Substitutions in a nanobody designed against PqqD

The starting design is a 118-residue nanobody that lays its CDR3 loop along an exposed strand of the pyrroloquinoline quinone biosynthesis peptide chaperone PqqD from Myxococcia. All structures and outcomes here are model predictions, so experiments might show different effects on binding.

Target sequence: MGCATVRPRHDRALLEGRSVSDDARRPVLARRARLRWDAARSRHVVVVPEGVLALTEEGAEITALLDGQRSLRAVIDAVAGAHPEAPRELVEADVREFVQRLVERGYVTLEAP

Starting nanobody: EVQLVESGGGLVQPGGSLRLSCTASGMINGPNIMGWYRQAPGNQRELAATISSDGSINYADSVKGRFTISRDKNTVYLQMNSLKPEDTAVYYCHLQLFVSKDFTEHYWGQGTQVTVSS

Computed backbone of the complex, before any changes:
Amino acid sequence: MGCATVRPRHDRALLEGRSVSDDARRPVLARRARLRWDAARSRHVVVVPEGVLALTEEGAEITALLDGQRSLRAVIDAVAGAHPEAPRELVEADVREFVQRLVERGYVTLEAP
Amino acid sequence: EVQLVESGGGLVQPGGSLRLSCTASGMINGPNIMGWYRQAPGNQRELAATISSDGSINYADSVKGRFTISRDKNTVYLQMNSLKPEDTAVYYCHLQLFVSKDFTEHYWGQGTQVTVSS
Repeated sequence: MGCATVRPRHDRALLEGRSVSDDARRPVLARRARLRWDAARSRHVVVVPEGVLALTEEGAEITALLDGQRSLRAVIDAVAGAHPEAPRELVEADVREFVQRLVERGYVTLEAP
Repeated sequence: EVQLVESGGGLVQPGGSLRLSCTASGMINGPNIMGWYRQAPGNQRELAATISSDGSINYADSVKGRFTISRDKNTVYLQMNSLKPEDTAVYYCHLQLFVSKDFTEHYWGQGTQVTVSS
């Protein structure tokens, strides 16, 4: 997949076929985002200067793993391993969708392996 | 980043009217709810009115028939008529954006003072 120098930045998974290394990238909370506990509402949140992301328990579990030290594959494996009662393919789809949305919204970056 | 810019507060006599506006800047594509909450001194913040991206509207009982919420894309308006001293509060614009099943974004404006005094 070519990117012309003036081509708007993508992005979609764009366009290069999904490479073997896509799951090798390491998701990490952006520097402006912080995982916190909201005692008033008994839930985890991600705090950014402009607002707050309210998380489900499932979202908080995934977010706690986004430390830049493990690949997306490793995040998926960790969540799936913690929930052996759930179909693995559904857990994987949920983790991918969640991480993708955080990347799209600018709360997570994908670091190179 | 999403930002909410509010305007329209002020001092009015009982029976008067004010119109608040709030514009959401940034990317808020997708299902969302915009609206107004208010907080009087010594009280908790309470809902006044909301309007969803699909047009559904909700009012607190205390303002029904006197307040009208409306929306043009990313700008929400609150027309406040027949104002009473008990409407005195800081009014906060609020945006709730349903991004995924596992998280919802919440944004608040800085608040604008509405004072109803004879």

Numbering runs sequentially along each chain, without an antibody scheme. The binder's Asp102, Thr104 and His106 form backbone hydrogen bonds with the target's Thr56, Ala54 and Val52, respectively. Binder Phe103 packs between the target's strand and a helix, and binder Glu105 forms a salt bridge with target Arg105. Both chains have a tyrosine at 107, and the two are hydrogen-bonded. Every substitution below is in the binder's CDR3, and each mutant is built on and compared with the baseline, the best design so far.

What happens with phenylalanine in place of His106? The calculation disfavors it. Histidine pairs through its backbone with target Val52, whereas the mutant cannot be placed reliably on the target. Phenylalanine has the same backbone groups, so the side chain is presumably responsible, though there are no dependable new contacts to show how.

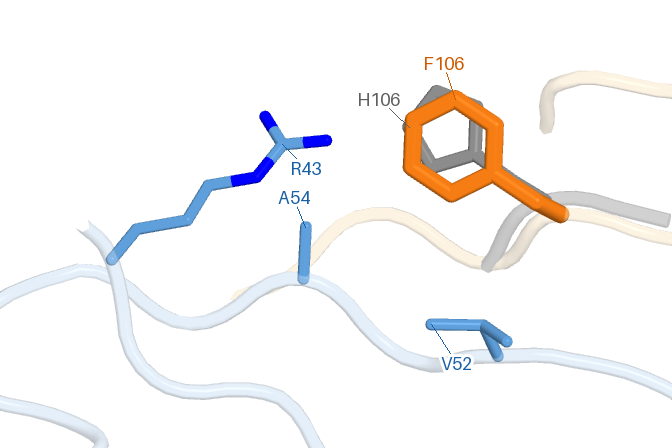
Phenylalanine in place of His106 near target Arg43, Val52 and Ala54, with the old side chain gray, the new one orange and the target's residues blue. In every panel, a dashed line is a polar contact in that particular model; the discussion ignores those that don't recur across predictions.

How does methionine in place of Phe103 fare? The modelled interface improves greatly, and this mutant becomes the baseline. Both side chains pack against target Leu53, Phe98, Arg101 and Leu102, so the partners alone do not explain the gain. A flexible methionine may fit this largely hydrophobic pocket better than a rigid ring. Binder Asp102 now packs against target Thr56, while losses elsewhere include the hydrogen bond between the tyrosines and the salt bridge from binder Lys101 to target Asp94.

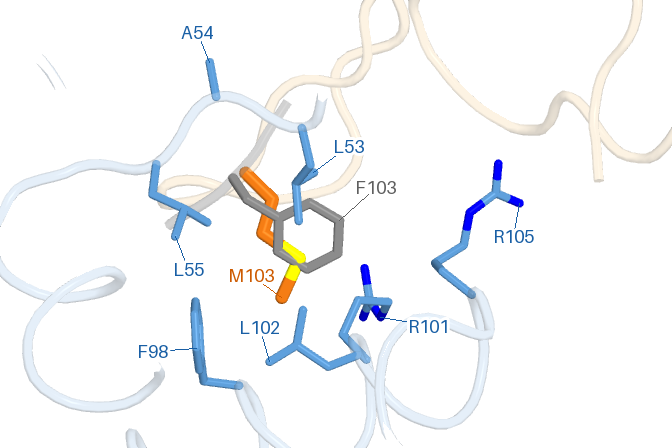
Methionine in place of Phe103, with target Leu53, Phe98, Arg101 and Leu102.

What of asparagine in place of Asp102, together with valine in place of Thr104? The pair is inferior by the score. Asparagine keeps the hydrogen bonds to target Thr56 and removes a negative charge near target Glu58, and valine keeps the backbone bond to target Ala54. The contacts give no reason for the decline, and neither substitution can be singled out.

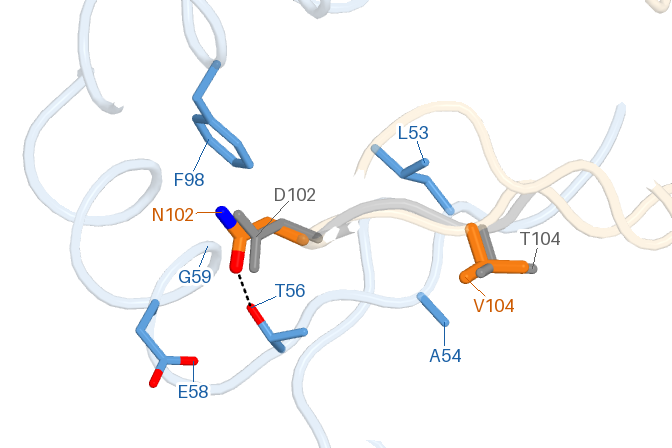
Asparagine in place of Asp102 and valine in place of Thr104, with target Ala54, Thr56, Glu58 and Phe98.

What does histidine in place of Ser100 do? It is favored by the calculation and joins Met103 in the baseline. Serine only grazes target Arg101, while histidine packs against Glu97 and Phe98 on the target's helix. The larger ring probably covers surface that serine cannot reach, outweighing the packing that binder Val99 loses against target Arg101 and Arg105.

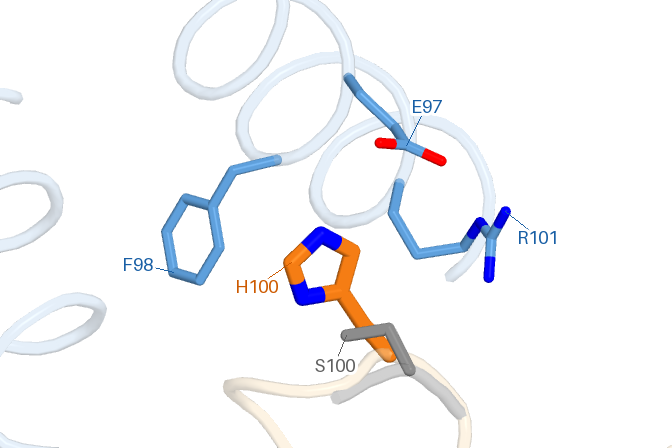
Histidine in place of Ser100, with target Glu97, Phe98 and Arg101.

What follows from threonine in place of Leu97 and tyrosine in place of Thr104? The modelled interface deteriorates sharply. In the baseline, the leucine brushes target Arg105 and the threonine pairs with the backbone of target Ala54, but the mutant has no trustworthy placement. A bulky tyrosine could disturb the strand pairing, or losing leucine could alter the loop's shape; this mutant cannot separate the two.

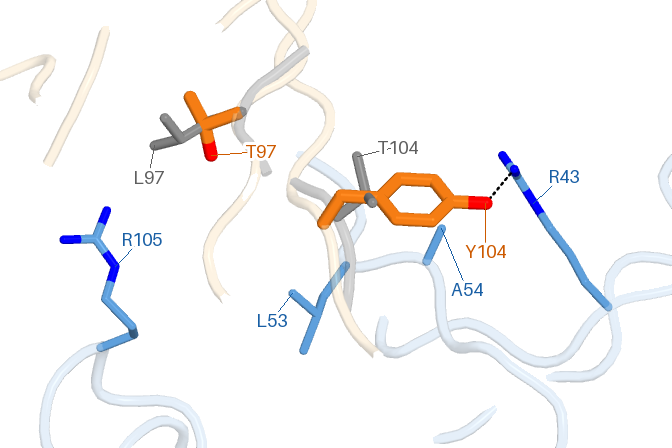
Threonine in place of Leu97 and tyrosine in place of Thr104, with target Arg43, Leu53, Ala54 and Arg105.

How does the design respond to proline in place of His106? By the score, the mutant is inferior. The backbone hydrogen bond to target Val52 gives way to a glancing contact, as might be expected of a residue with no amide hydrogen to donate. Binder Glu105 also loses its hydrogen bond to target Tyr107, and new contacts with target Asp94 and Leu55 do not make up the difference.

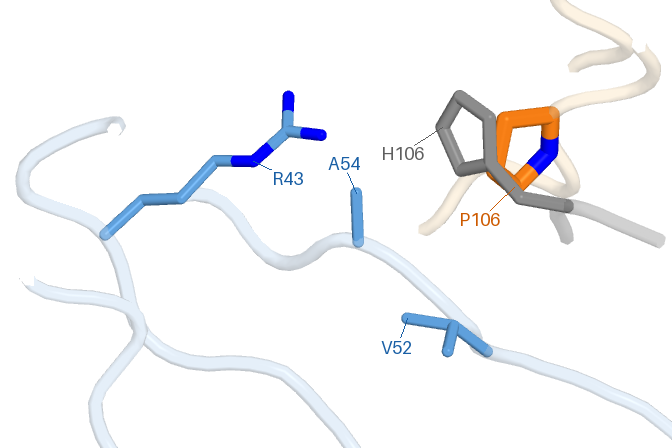
Proline in place of His106, with target Arg43, Val52 and Ala54.

What about isoleucine in place of Val99 with leucine in place of Glu105? The calculation strongly disfavors them. Isoleucine keeps valine's backbone hydrogen bond to target Arg101 and adds packing on target Arg105. Leucine packs against target Leu53 and Arg105 but cannot supply glutamate's salt bridge to Arg105 or its hydrogen bond to target Tyr107. Losing those polar links is the likelier cause, though the substitutions are not isolated.

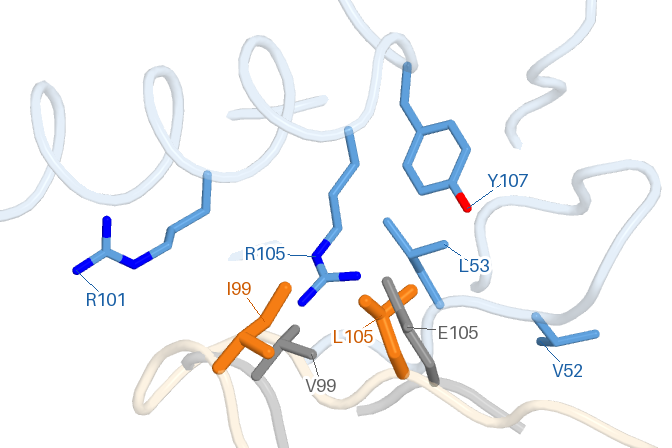
Isoleucine in place of Val99 and leucine in place of Glu105, with target Leu53, Arg101, Arg105 and Tyr107.

What comes of serine in place of Thr104 and arginine in place of the binder's Tyr107? The mutant is superior by the score, and both substitutions enter the baseline. Serine preserves the backbone bond to target Ala54. Where tyrosine rested against target Glu50 and Gly51, arginine forms a salt bridge with Glu50 and hydrogen bonds to the target's Val52 backbone and Tyr107. Binder His106 also gains packing on Val52. A long, positive side chain seems suited to this acidic spot, but serine may share the credit.

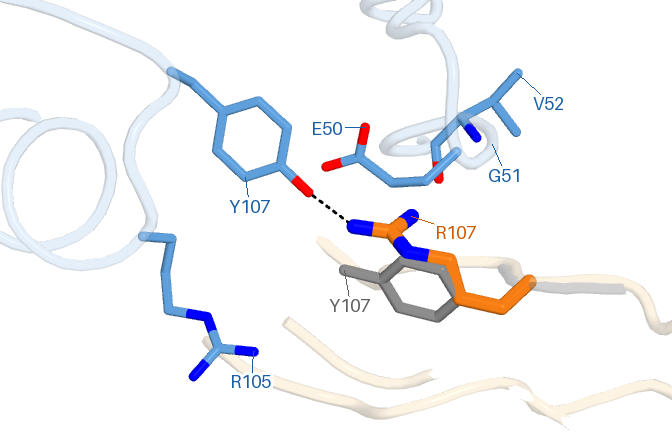
Arginine in place of the binder's Tyr107, with target Glu50, Gly51, Val52 and Tyr107.

Where does leucine in place of Met103 lead? It leads to a large deterioration of the modelled interface. Leucine still touches target Leu53 and Leu102 but loses methionine's contacts with Phe98 and Arg101, and binder Arg107 loses its bond to the target's Val52 backbone. With phenylalanine also inferior here, the pocket appears to prefer a long, unbranched side chain over just any hydrophobic one.

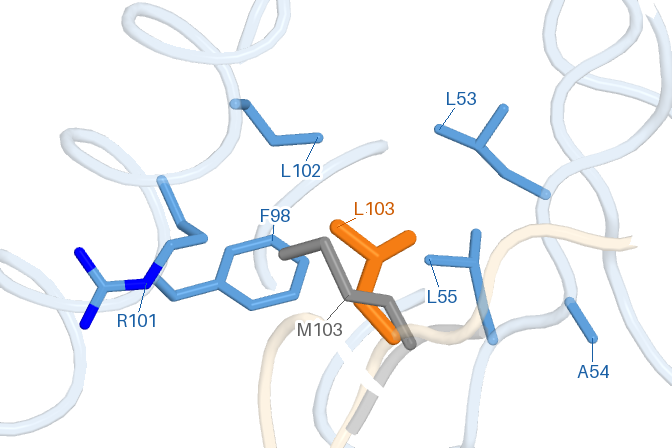
Leucine in place of Met103, with target Leu53, Phe98, Arg101 and Leu102.

What is the effect of glutamate in place of Asp102? This mutant is disfavored by the calculation. Like aspartate, glutamate hydrogen-bonds to target Thr56, packs against Thr56 and Phe98, and sits near the like charge of Glu58. The extra methylene may make the fit less comfortable, but the contacts do not show why.

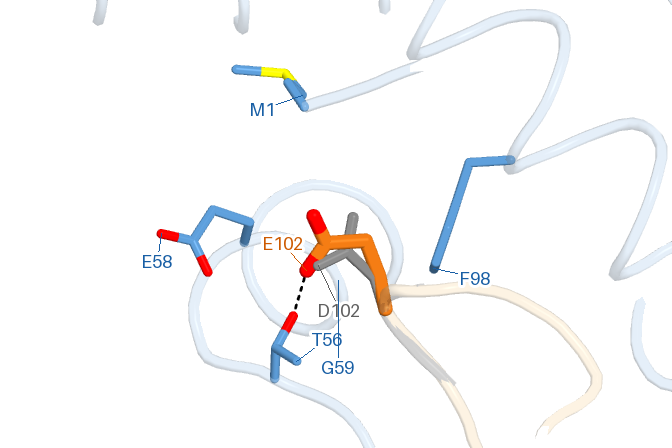
Glutamate in place of Asp102, with target Thr56, Glu58, Gly59 and Phe98.

How does tyrosine in place of Glu105 compare? It is far inferior by the score. Glutamate engages target Arg105 and Tyr107, while the mutant finds no convincing position on the target. Tyrosine can form hydrogen bonds, but it is bulky and uncharged, so it probably cannot stand in for a carboxylate beside the arginine.

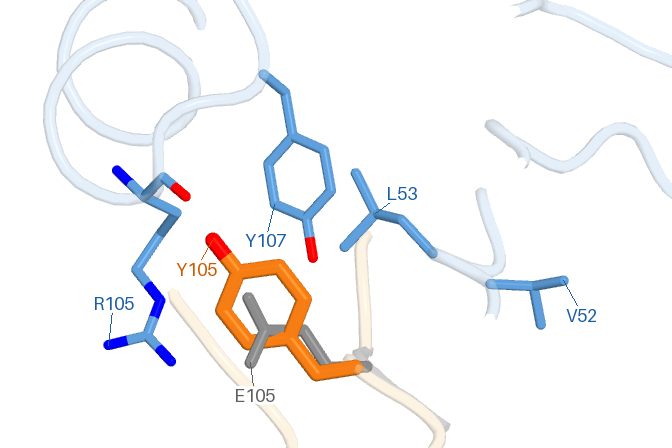
Tyrosine in place of Glu105, laid onto the baseline's pose, with target Val52, Leu53, Arg105 and Tyr107.

What happens with isoleucine in place of Leu97 and glycine in place of Ser104? The modelled interface deteriorates. Isoleucine skims target Arg105 just as leucine does, glycine retains the backbone bond to target Ala54, and binder Glu105 gains packing on target Leu53. These contacts leave the result unexplained. Glycine might loosen the paired strand, though isoleucine could equally be responsible.

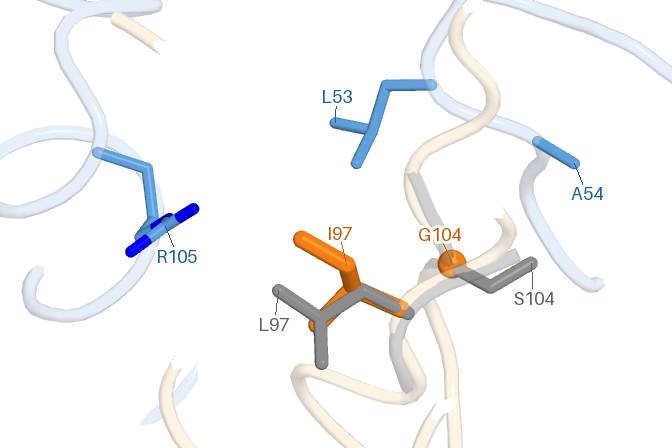
Isoleucine in place of Leu97 and glycine in place of Ser104, with target Leu53, Ala54 and Arg105.

What does serine in place of Asp102 bring? The calculation disfavors the change. Serine keeps the contacts with target Thr56 and Phe98 and removes the like charge near Glu58. Binder Lys101 regains its salt bridge to target Asp94, but binder Arg107 loses its bond to the target's Val52 backbone. As with the asparagine mutant, removing the charge brings no net gain, which suggests that aspartate's particular size and chemistry matter more than the nearby repulsion.

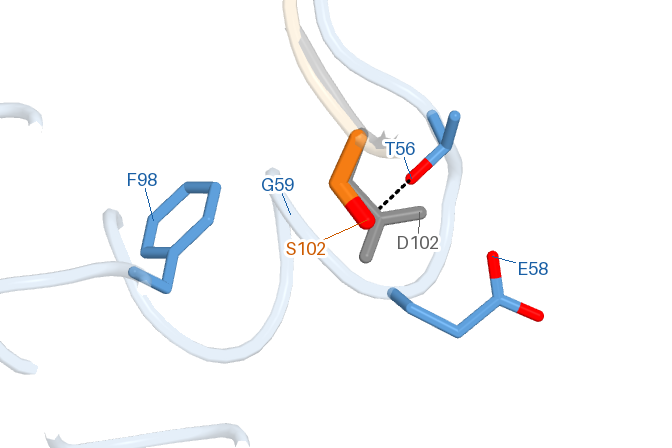
Serine in place of Asp102, with target Thr56, Glu58, Gly59 and Phe98.

What of glutamate in place of Asp102 combined with leucine in place of Arg107? The combination is strongly disfavored by the calculation. Glutamate again keeps aspartate's contacts. Leucine packs on target Glu50 but gives up arginine's salt bridge to it and the hydrogen bonds to target Val52 and Tyr107. Because glutamate alone costs less, the loss of this polar network probably accounts for the further decline.

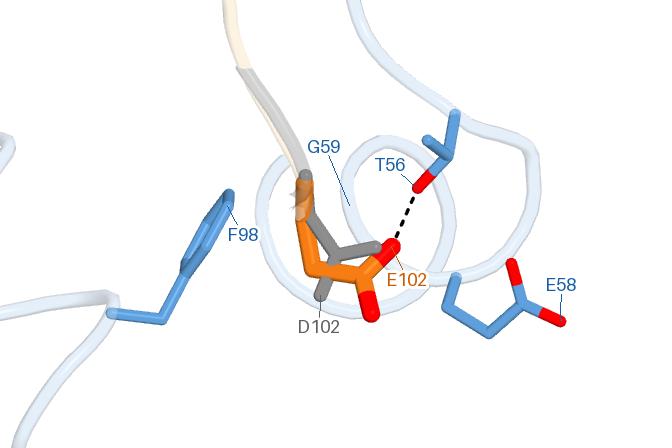
Glutamate in place of Asp102, with target Thr56, Glu58, Gly59 and Phe98.

How do glutamate in place of Asp102 and aspartate in place of Glu105 fare together? The modelled interface deteriorates severely. The baseline's links to target Thr56, Arg105 and Tyr107 give way to an uncertain placement, although both charges are conserved. Glutamate at 102 alone still allows a defined complex, so the shorter aspartate at 105 may be failing to reach its partners.

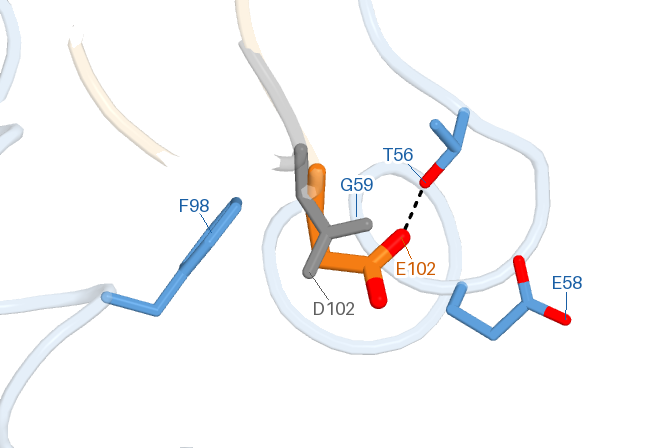
Glutamate in place of Asp102, with target Thr56, Glu58, Gly59 and Phe98.

What results from lysine in place of Glu105? By the score it is much inferior, and the model cannot settle on a reliable complex. Glutamate pairs with target Arg105 and hydrogen-bonds to target Tyr107. Lysine reverses the charge, which would plausibly turn attraction to the arginine into repulsion.

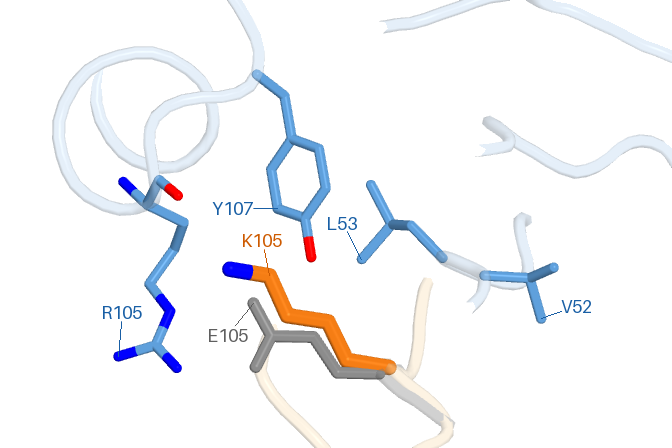
Lysine in place of Glu105, laid onto the baseline's pose, with target Val52, Leu53, Arg105 and Tyr107.

What about aspartate in place of His100 along with lysine in place of Arg107? The calculation disfavors this mutant heavily. Histidine's packing on target Glu97, Phe98 and Arg101 disappears, leaving a negative charge near Glu97. Lysine stays positive yet hardly reaches target Glu50 and makes none of arginine's hydrogen bonds, while binder His106 loses its packing on target Val52. Both sites lose contacts, so the cost cannot be assigned to either one.

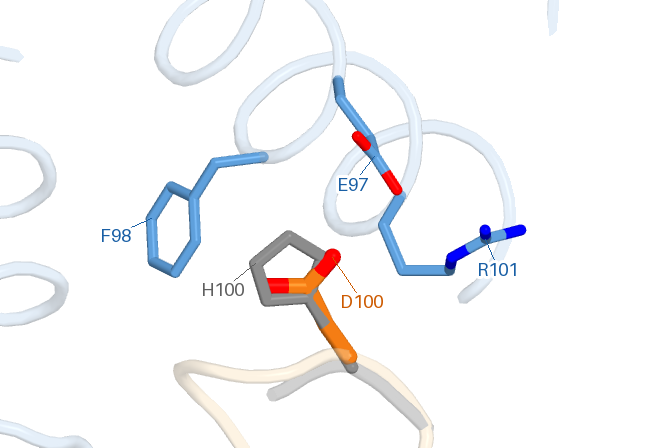
Aspartate in place of His100, with target Glu97, Phe98 and Arg101.

How does arginine in place of Glu105 turn out? The modelled interface deteriorates markedly, and no dependable arrangement emerges. Where glutamate links target Arg105 and Tyr107, arginine would set one positive group against another. Together with the other replacements here, this suggests that the site needs both a negative charge and sufficient reach.

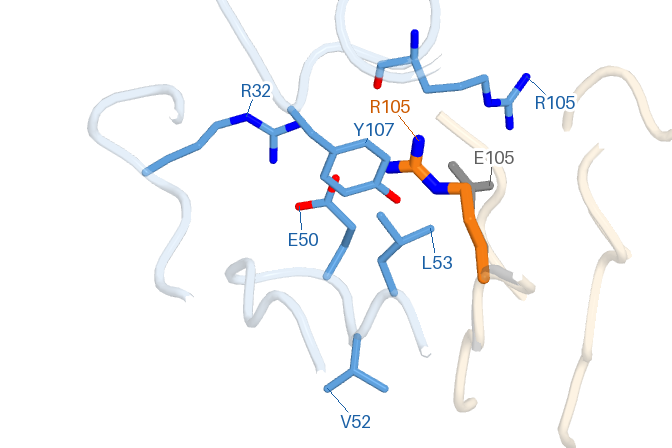
Arginine in place of Glu105, laid onto the baseline's pose, with target Glu50, Leu53, Arg105 and Tyr107.

The best design overall carries histidine in place of Ser100, methionine in place of Phe103, serine in place of Thr104 and arginine in place of Tyr107. It is far superior to the start by the score, and its interface is predicted with confidence.

Final nanobody: EVQLVESGGGLVQPGGSLRLSCTASGMINGPNIMGWYRQAPGNQRELAATISSDGSINYADSVKGRFTISRDKNTVYLQMNSLKPEDTAVYYCHLQLFVHKDMSEHRWGQGTQVTVSS

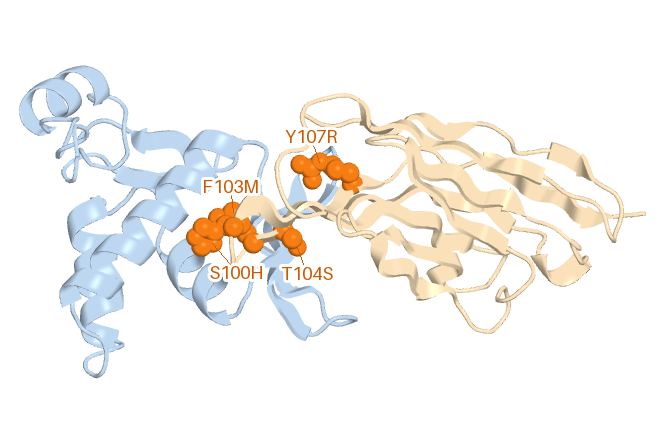
The whole final complex, with the target pale blue, the binder pale orange and the side chains that differ from the start as orange spheres.

For this target, the predictions favor a CDR3 that pairs its backbone with target Thr56, Ala54 and Val52 through binder positions 102, 104 and 106. The preferred residues there are aspartate, a small polar residue such as serine, and histidine, respectively. Side chains supply the rest: a flexible methionine at 103 for the pocket of target Leu53, Phe98, Arg101 and Leu102, a histidine ring at 100 against the target's helix, a glutamate at 105 for target Arg105 and Tyr107, and an arginine at 107 for target Glu50 and its neighbors.

The predictions argue most firmly against replacing binder Glu105, especially with a positive or aromatic residue, and against leucine at 103. They also disfavor proline or phenylalanine at 106 and glutamate or serine at 102. Leucine or lysine at 107, aspartate at 100, and valine, tyrosine or glycine at 104 warrant caution, although that evidence comes only from paired substitutions.